Student: The target is the Smr domain-containing protein from Metamycoplasma salivarium.

Target sequence: MRWFNNKLDLHGANINKATSMVLNKFYDFDSYDYEDELVIVCGRGTGALILLVEQLLNENSYKYDYELNNYTFYIWKK

Starting antibody Fv, numbered sequentially along each chain: VH: EVQLVESGGALVQPGRSLRLSCAASGFTVSDYSMHWVRQAPGKGLEWVSGIRWYDGFTGYADSVKGRFTISRDNAKNSLYLQVNSLRAEDTALYYCVKDKDADKEPPPPPGHFEYWGQGTLVTVSS VL: DIVMTQFPLSLPVTPGEPASISCRSSQSLLNKKGDNGLDWYLQKPGQSPQLLIYLGSNRYSGVPDRFSGSGSGTDFTLKISRVEAEDVGVYYCMQNFKLETFGQGTRLEIK

Modelled complex:
């Protein structure tokens, strides 16, 4: 596929599942020209998902902003 | 061992609705993208709908969009297709389909219909 | 929608001889990672479809090596080096570059 969706919601995911979800979303984001922006919602939680997503974004050299009020990353292609 | 068992197909009049079910075993439904593919008698394959595991995003063929709704119930490890406003051209054998492993590293590319059920027959006739 | 066109639609073959089935897409199936979003499926008489080839050329587990896929972009080919009686059925290509669509099918029969 690639079905048009720029949003990934990680609410309730454990670290291992969230890692797989984010990496799959990065593959789709890089592989097709459907979207210019990716949005990842982490939720409040313990902050572990926020740190995970930030680490994965940095490791893959994405440009991003994090919005504290809604626990959300806004991501653009490299 | 992966198994997919479809049910809910029936003979119905045009304009009626059905709920198709797919009971999955040997894997967790929410860990894989899942699809419905149909085949009219004596005809080829037509993809109908899919649900993506990692974001729950759903897709529909133009021929069914607005009438059919795909869903899953993780507690029952099952996939569903609500088929509304049925037409004669919806007559087909409906297959439940499991996509290829989604948890491998690197993530597997999409669209590999690895396991198929036996199908459940929907007949829409006056 | 991406239109998938198969040819021939009917393919009678003599056992032991090669067979070739073509699939053409209305647009390129090659993504930015270099992967072709094309699969081949076989539906044997009275059975559900089964995966043969994915990503244009990768043989699925348990598929005999007499089956091979080739091509890229818009033109793809499935080859059977030596047809056996168990290969009878309808062959479908499918694209997954966008919303999934199948070719019309190629019926392979022993003549």
């Amino acid at each position: 596929m690639r079905w048009f969706n720029n949003k990934l919601d990680l609410h309730g995911a454990n670290i291992n599942k969230a890692t797989s979800m984010v990496l799959n979303k990065f593959y789709d984001f890089d592989s097709y020209d459907y979207e210019d922006e990716l949005v990842i919602v982490c939720g409040r939680g313990t902050g572990a998902l926020i740190l995970l997503v930030e680490q994965l974004l940095n490791e893959n050299s994405y440009k991003y902003d994090y919005e504290l009020n809604n626990y959300t990353f806004y991501i653009w292609k490299k | 061992e992966v198994q997919l068992v479809e049910s809910g197909g029936a003979l119905v009049q045009p304009g009626r609705s059905l709920r198709l079910s797919c009971a999955a075993s040997g894997f967790t439904v929410s860990d894989y993208s899942m699809h419905w593919v149909r085949q009219a008698p004596g005809k080829g394959l037509e993809w109908v709908s899919g649900i993506r595991w990692y974001d729950g995003f759903t897709g529909y063929a133009d021929s069914v969009k607005g009438r059919f709704t795909i869903s899953r119930d993780n507690a029952k490890n099952s996939l569903y297709l609500q088929v509304n406003s049925l037409r004669a051209e919806d007559t087909a054998l409906y297959y439940c389909v499991k996509d290829k492993d989604a948890d491998k590293e690197p993530p597997p590319p999409p669209g590999h219909f690895e396991y198929w059920g036996q199908g459940t027959l929907v007949t829409v006739s006056s | 929608d991406i239109v998938m066109t198969q040819f021939p639609l009917s393919l009678p073959v003599t056992p032991g001889e090669p067979a070739s089935i073509s699939c053409r897409s209305s647009q390129s199936l090659l993504n930015k990672k270099g992967d072709n979003g094309l699969d081949w499926y076989l539906q044997k008489p009275g059975q559900s479809p089964q995966l043969l080839i994915y990503l244009g050329s990768n043989r699925y587990s348990g598929v005999p090596d007499r089956f091979s896929g080739s091509g890229s972009g818009t033109d793809f080919t499935l080859k059977i080096s030596r047809v056996e009686a168990e290969d009878v059925g309808v062959y479908y290509c499918m694209q997954n570059f966008k919303l999934e669509t199948f070719g019309q099918g190629t019926r392979l029969e022993i003549k």

Tutor: Every structure and binding effect here is computed, not measured.

Student: Would heavy-chain D103→A with P108→S tighten or loosen the grip on the target?

Tutor: Tighten it, the predictions say. Both sit in CDR-H3, and neither original residue has a steady target contact. A103 now hydrogen-bonds through its backbone to target S20, S108 grazes target N24, and heavy-chain P107 settles against target Y27. Shedding a charge and a rigid proline may let the loop fit the target's helix, though neither edit can be credited alone. This becomes the current lead.

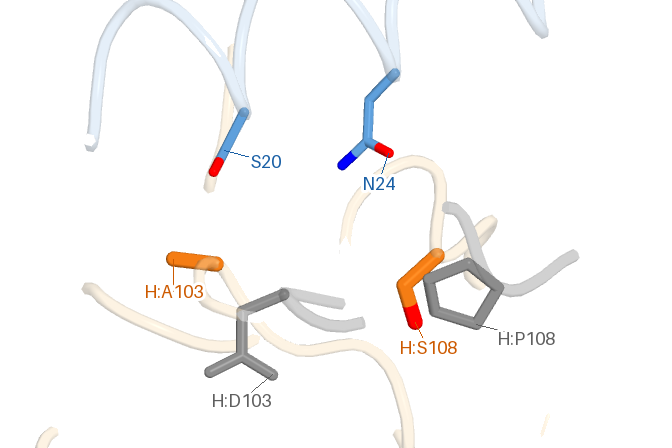
Heavy-chain D103→A and P108→S near target S20 and N24, with old side chains gray, new ones orange and target residues blue. Only one of the repeated predictions is pictured each time, with dashes for its possible hydrogen bonds; a bond that most other predictions lack is treated as absent in the text.

Student: True or false: heavy-chain R52→K would cost some binding.

Tutor: False; predicted binding is retained. Like arginine, lysine at this CDR-H2 position lies against target W3, hydrogen-bonds to its backbone and forms a salt bridge with target D28. Either long, positive side chain seems to serve. The current lead stays.

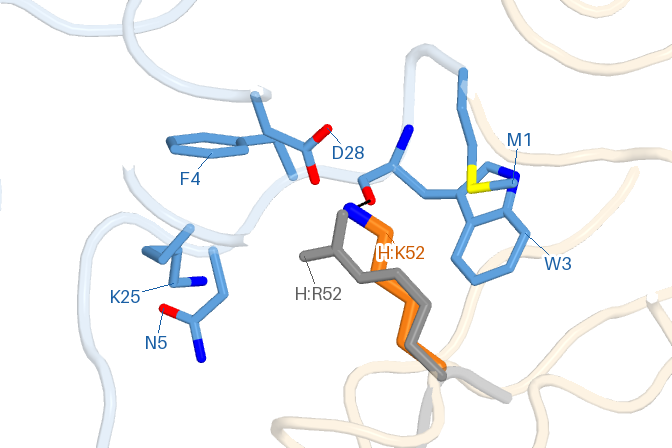
Heavy-chain R52→K with target M1, W3, K25 and D28.

Student: Does heavy-chain Y54→R with S108→K lose or gain affinity?

Tutor: It loses a great deal of predicted affinity. Y54, in CDR-H2, rests on target M21, N24 and K25 and hydrogen-bonds to target D28, while S108 only brushes N24. The variant has no reliable placement, so its contacts are unknown. Losing the ring and adding positive charge near K25 could both hurt. Neither edit is kept.

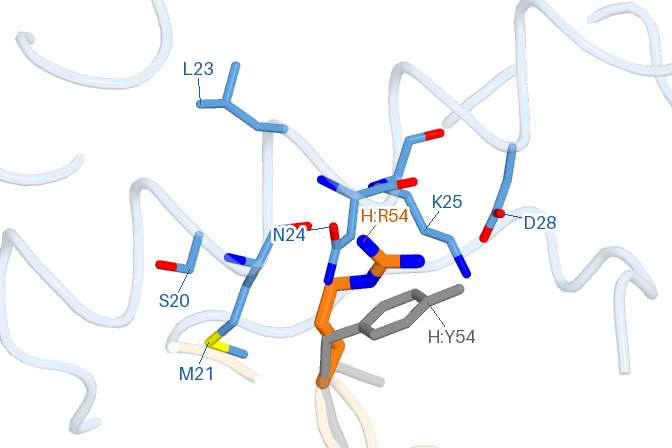
Heavy-chain Y54→R, laid onto the earlier design's pose, with target M21, N24, K25 and D28.

Student: Would heavy-chain P106→R and P109→L, with light-chain N96→L, leave it binding any differently?

Tutor: Yes, more weakly, as modelled. In CDR-H3, P109 lies against target Y27, a contact leucine loses. R106 gains only a glancing touch on target L23, and light-chain position 96, in CDR-L3, has no steady contact either way. The prolines may help hold the loop's shape, but the edits cannot be separated. They are dropped.

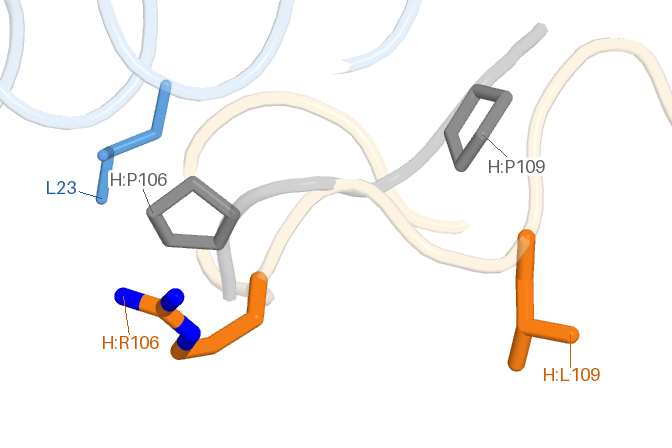
Heavy-chain P109→L and P106→R near target L23, with the old binder laid onto the new pose.

Student: Does light-chain E100→D improve affinity?

Tutor: No, computed affinity is steady. This CDR-L3 glutamate only skims target M1 and W3, and the shorter aspartate has no lasting contact. There seems little to lose, and E100 stays.

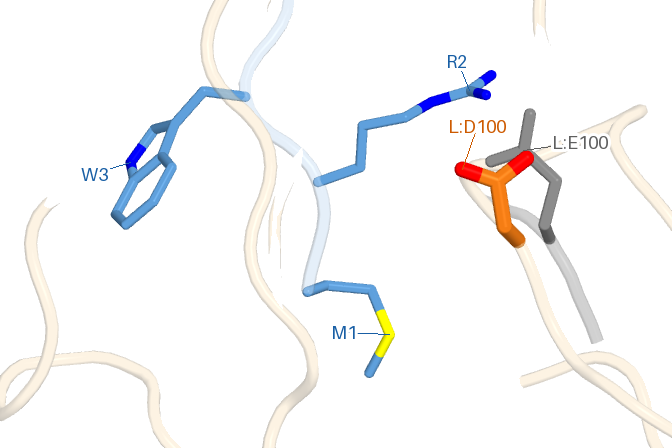
Light-chain E100→D with target M1, R2 and W3.

Student: Compare light-chain D35→E with the current lead: which binds more tightly?

Tutor: Neither; they look equivalent in the predictions. Both carboxylates hydrogen-bond from CDR-L1 to target Y27, and the extra length adds no contact here. The current lead is unchanged.

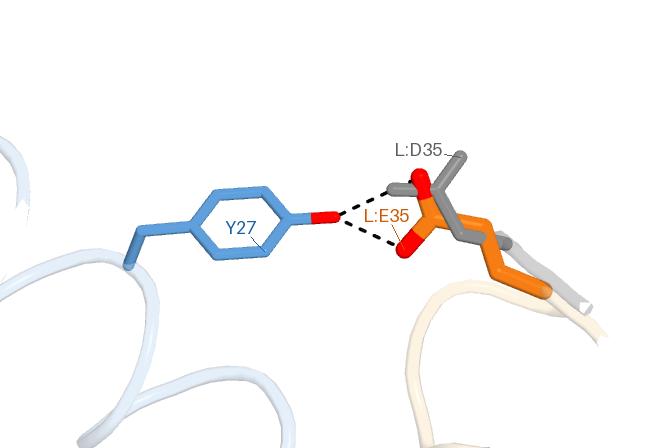
Light-chain D35→E beside target Y27.

Student: Would heavy-chain P109→D tighten or loosen the grip?

Tutor: Neither, likely, going by the predictions. Aspartate trades proline's contact with target Y27 for packing and a hydrogen bond with target Y32. It also sits near the like-charged target D28, which loses its hydrogen bond to heavy-chain Y54. Gains and costs may cancel, so P109 remains.

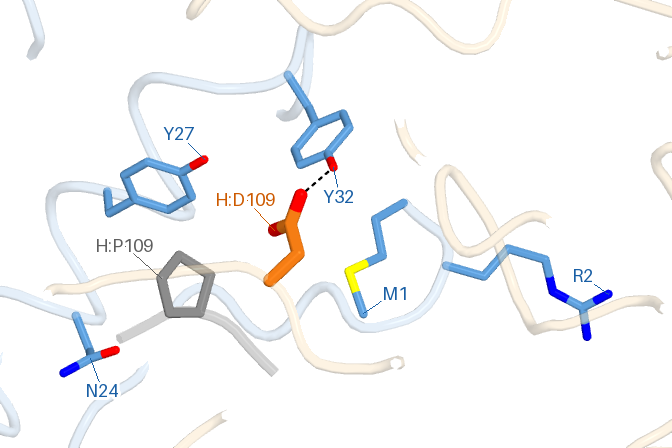
Heavy-chain P109→D with target N24, Y27 and Y32.

Student: True or false: light-chain L99→A would cost some binding.

Tutor: False; binding is expected to hold. This CDR-L3 leucine leans on target W3, whereas alanine merely grazes target R2. Heavy-chain residues also surround W3, which may make the leucine dispensable. The edit is not adopted.

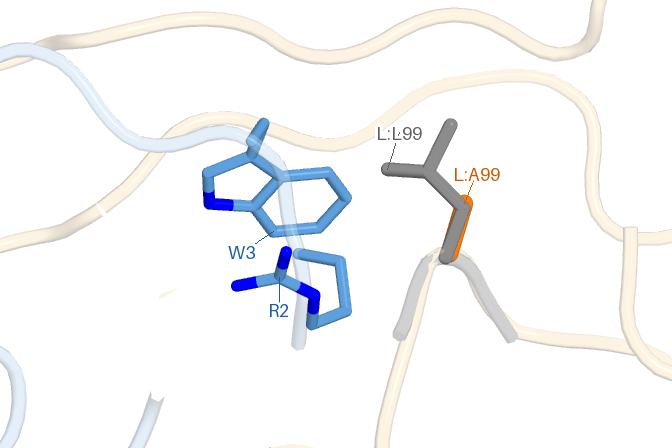
Light-chain L99→A with target R2 and W3.

Student: Does heavy-chain S30→D and D101→N, with light-chain K98→D, lose or gain affinity?

Tutor: It gains predicted affinity. In CDR-H3, N101 hydrogen-bonds to target N24, where aspartate had no steady contact; an amide can both donate and accept such bonds. Heavy-chain position 30, in CDR-H1, stays at the fringe of target K17, and light-chain position 98, in CDR-L3, at the fringe of target R2. Negative charge plausibly suits both neighbours, though no edit is isolated. All three enter the current lead.

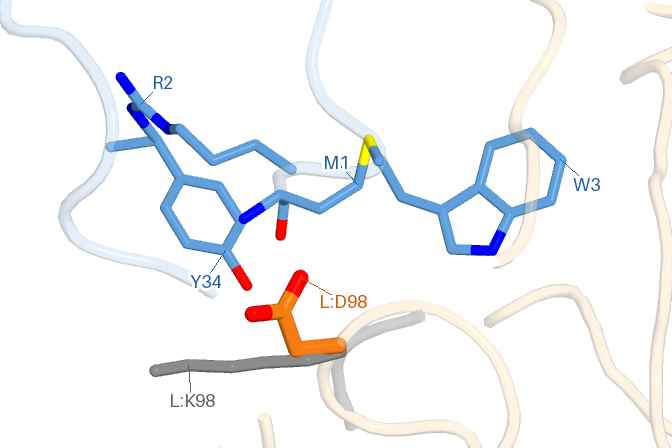
Light-chain K98→D with target M1, R2 and W3.

Student: Would light-chain D35→E, made on this current lead, leave it binding any differently?

Tutor: Yes, more strongly, by prediction. Glutamate keeps the hydrogen bond to target Y27 and now also packs against it. Heavy-chain P109 gains contact with target Y32, although light-chain N31 loses its hydrogen bond to Y27. The same edit was neutral earlier, so its value apparently depends on the surrounding sequence. It is carried forward.

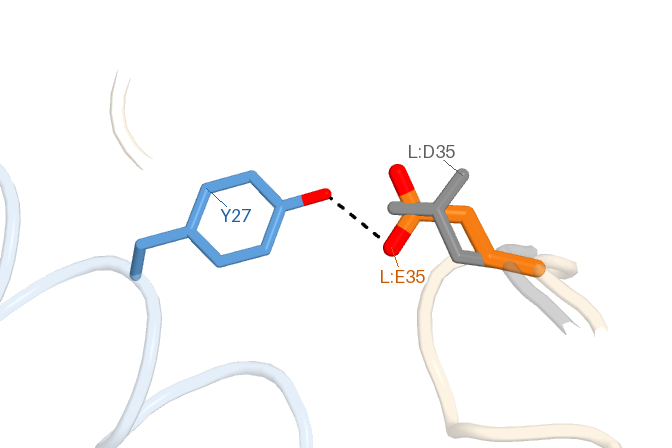
Light-chain D35→E beside target Y27.

Student: Does heavy-chain K104→S, with light-chain N96→H and E100→P, improve affinity?

Tutor: No, modelled affinity is steady. Heavy-chain position 104, in CDR-H3, has no steady contact before or after. In the light chain, H96 loses a faint touch on target Y32, and P100 gives up glutamate's hydrogen bond and packing with target W3. The contacts don't clearly explain why that costs nothing. None is kept.

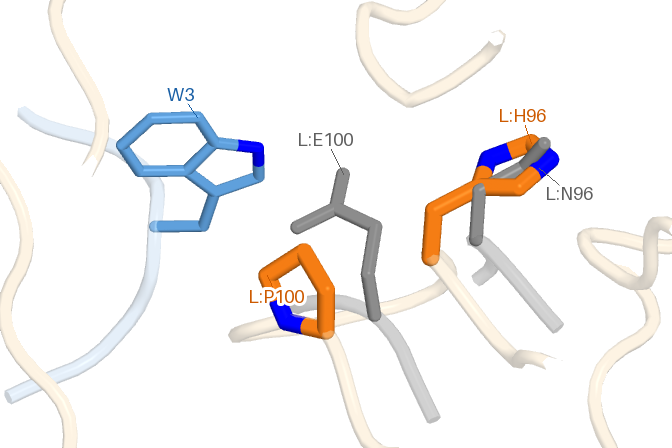
Light-chain E100→P and N96→H near target W3.

Student: Compare heavy-chain R52→K plus E105→L with the current lead: which binds more tightly?

Tutor: The current lead does, in the predictions. K52 preserves arginine's contacts with target W3 and D28, and L105 reaches target L23, where glutamate had no steady contact. But heavy-chain N101 and A103 lose their hydrogen bonds to target N24 and S20. Since K52 alone was neutral earlier, I suspect leucine pulls CDR-H3 out of position, though that is unproven. Both are dropped.

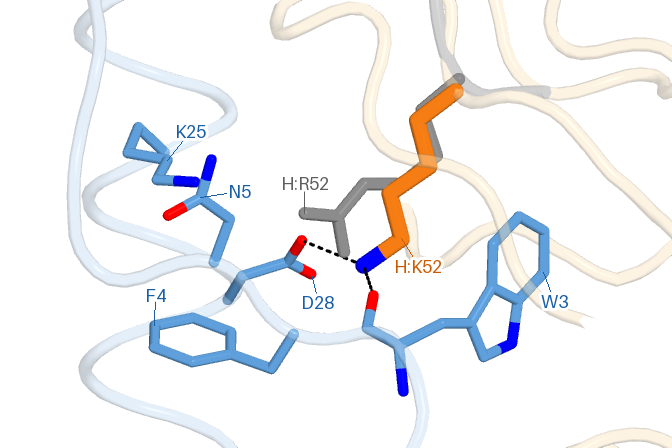
Heavy-chain R52→K with target W3, K25 and D28.

Student: Would heavy-chain R52→G tighten or loosen the grip?

Tutor: Loosen it, as computed. Without a side chain, the position loses its salt bridge to target D28 and its hydrogen bond to the backbone of target W3, which it now hardly reaches. Heavy-chain N101 also lets go of target N24. Relief from the like charge of target K25 apparently cannot compensate. R52 stays.

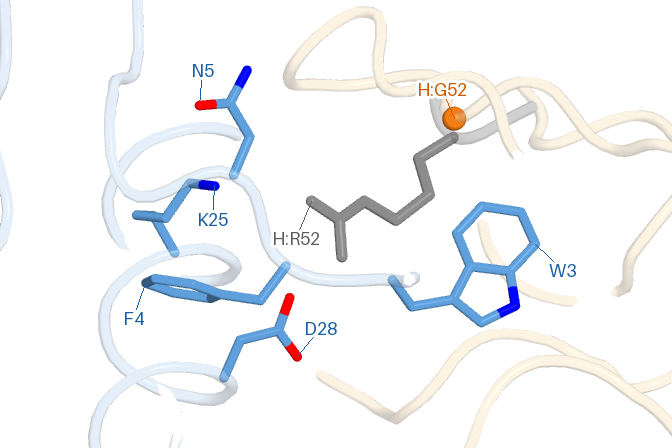
Heavy-chain R52→G with target W3, K25 and D28.

Student: True or false: heavy-chain R52→K, T58→R and G59→Y would cost some binding.

Tutor: False; it gains predicted binding. All three are in CDR-H2. Y59 lays a ring against target W3, which glycine scarcely touched, while R58 loses threonine's faint contact there. K52 keeps the hydrogen bond to the W3 backbone, but not the packing or the salt bridge to target D28. Aromatic packing by Y59 is the likeliest source of the gain, though it is not tested alone. This becomes the current lead.

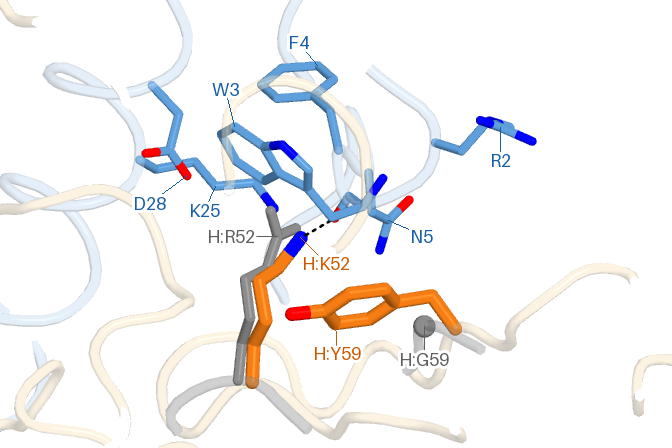
Heavy-chain R52→K and G59→Y with target W3, K25 and D28.

Student: Does heavy-chain P107→M, with light-chain F97→Y and D98→N, lose or gain affinity?

Tutor: It loses predicted affinity, by a large margin. In CDR-H3, P107 fits against target L23, N24 and Y27; methionine keeps only Y27. In CDR-L3, Y97 retains contact with target W3 and Y32 but loses M1. Light-chain D98 by now has a salt bridge and a hydrogen bond with target R2, and neutral asparagine keeps neither. The salt bridges to R2 from heavy-chain D62 and light-chain D1 vanish too. Both patches appear disrupted, so no single edit takes the blame, and all are dropped.

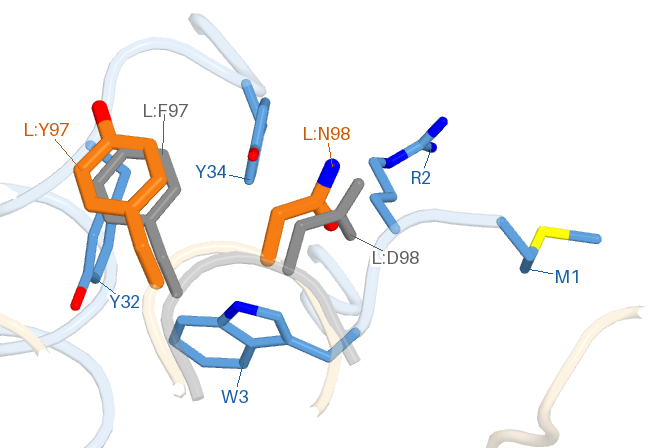
Light-chain D98→N and F97→Y with target M1, R2, W3 and Y32.

Student: Which design comes out best, and what does this target want?

Tutor: The lead from round fourteen, predicted to bind far better than the start, with a confidently modelled interface. It carries heavy-chain S30→D, R52→K, T58→R, G59→Y, D101→N, D103→A and P108→S, plus light-chain D35→E and K98→D.

Final sequence: VH: EVQLVESGGALVQPGRSLRLSCAASGFTVDDYSMHWVRQAPGKGLEWVSGIKWYDGFRYYADSVKGRFTISRDNAKNSLYLQVNSLRAEDTALYYCVKDKNAAKEPPSPPGHFEYWGQGTLVTVSS VL: DIVMTQFPLSLPVTPGEPASISCRSSQSLLNKKGENGLDWYLQKPGQSPQLLIYLGSNRYSGVPDRFSGSGSGTDFTLKISRVEAEDVGVYYCMQNFDLETFGQGTRLEIK

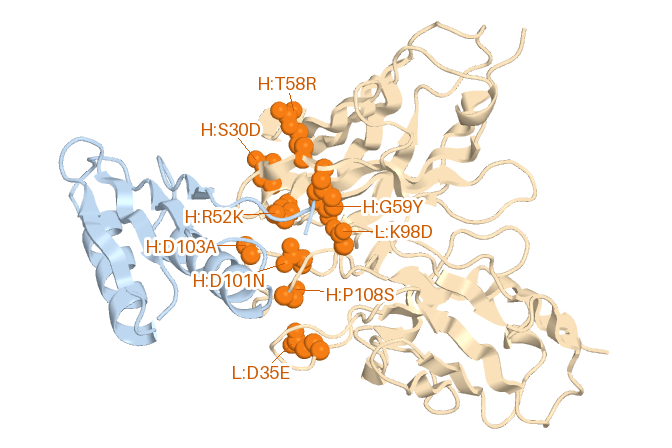
The final complex, with the target pale blue, the binder pale orange and side chains that differ from the start as orange spheres.

At the target's N-terminus, the predictions favor aromatic heavy-chain F57 and Y59 against W3, with a long, positive side chain at heavy-chain 52 bonding to its backbone. Target R2 suits acidic partners: light-chain D98 and D1 and heavy-chain D62.

Along the target's helix, they favor heavy-chain W53 and Y54 over M21, with heavy-chain D31 and D55 pairing with K17 and K25. CDR-H3 does best with N101, A103 and S108 hydrogen-bonding to target S20 and N24, and compact P107 against target L23 and Y27. Light-chain E35 hydrogen-bonds to that Y27, and light-chain F97 covers target M1 and Y32. Light-chain positions 99 and 100 look tolerant.

The predictions argue against glycine at heavy-chain 52. With less certainty, since these edits came in groups, they also discourage positive charge at heavy-chain 54 and 108, bulky replacements within heavy-chain 105 to 107 or at 109, and removing the charge of light-chain D98.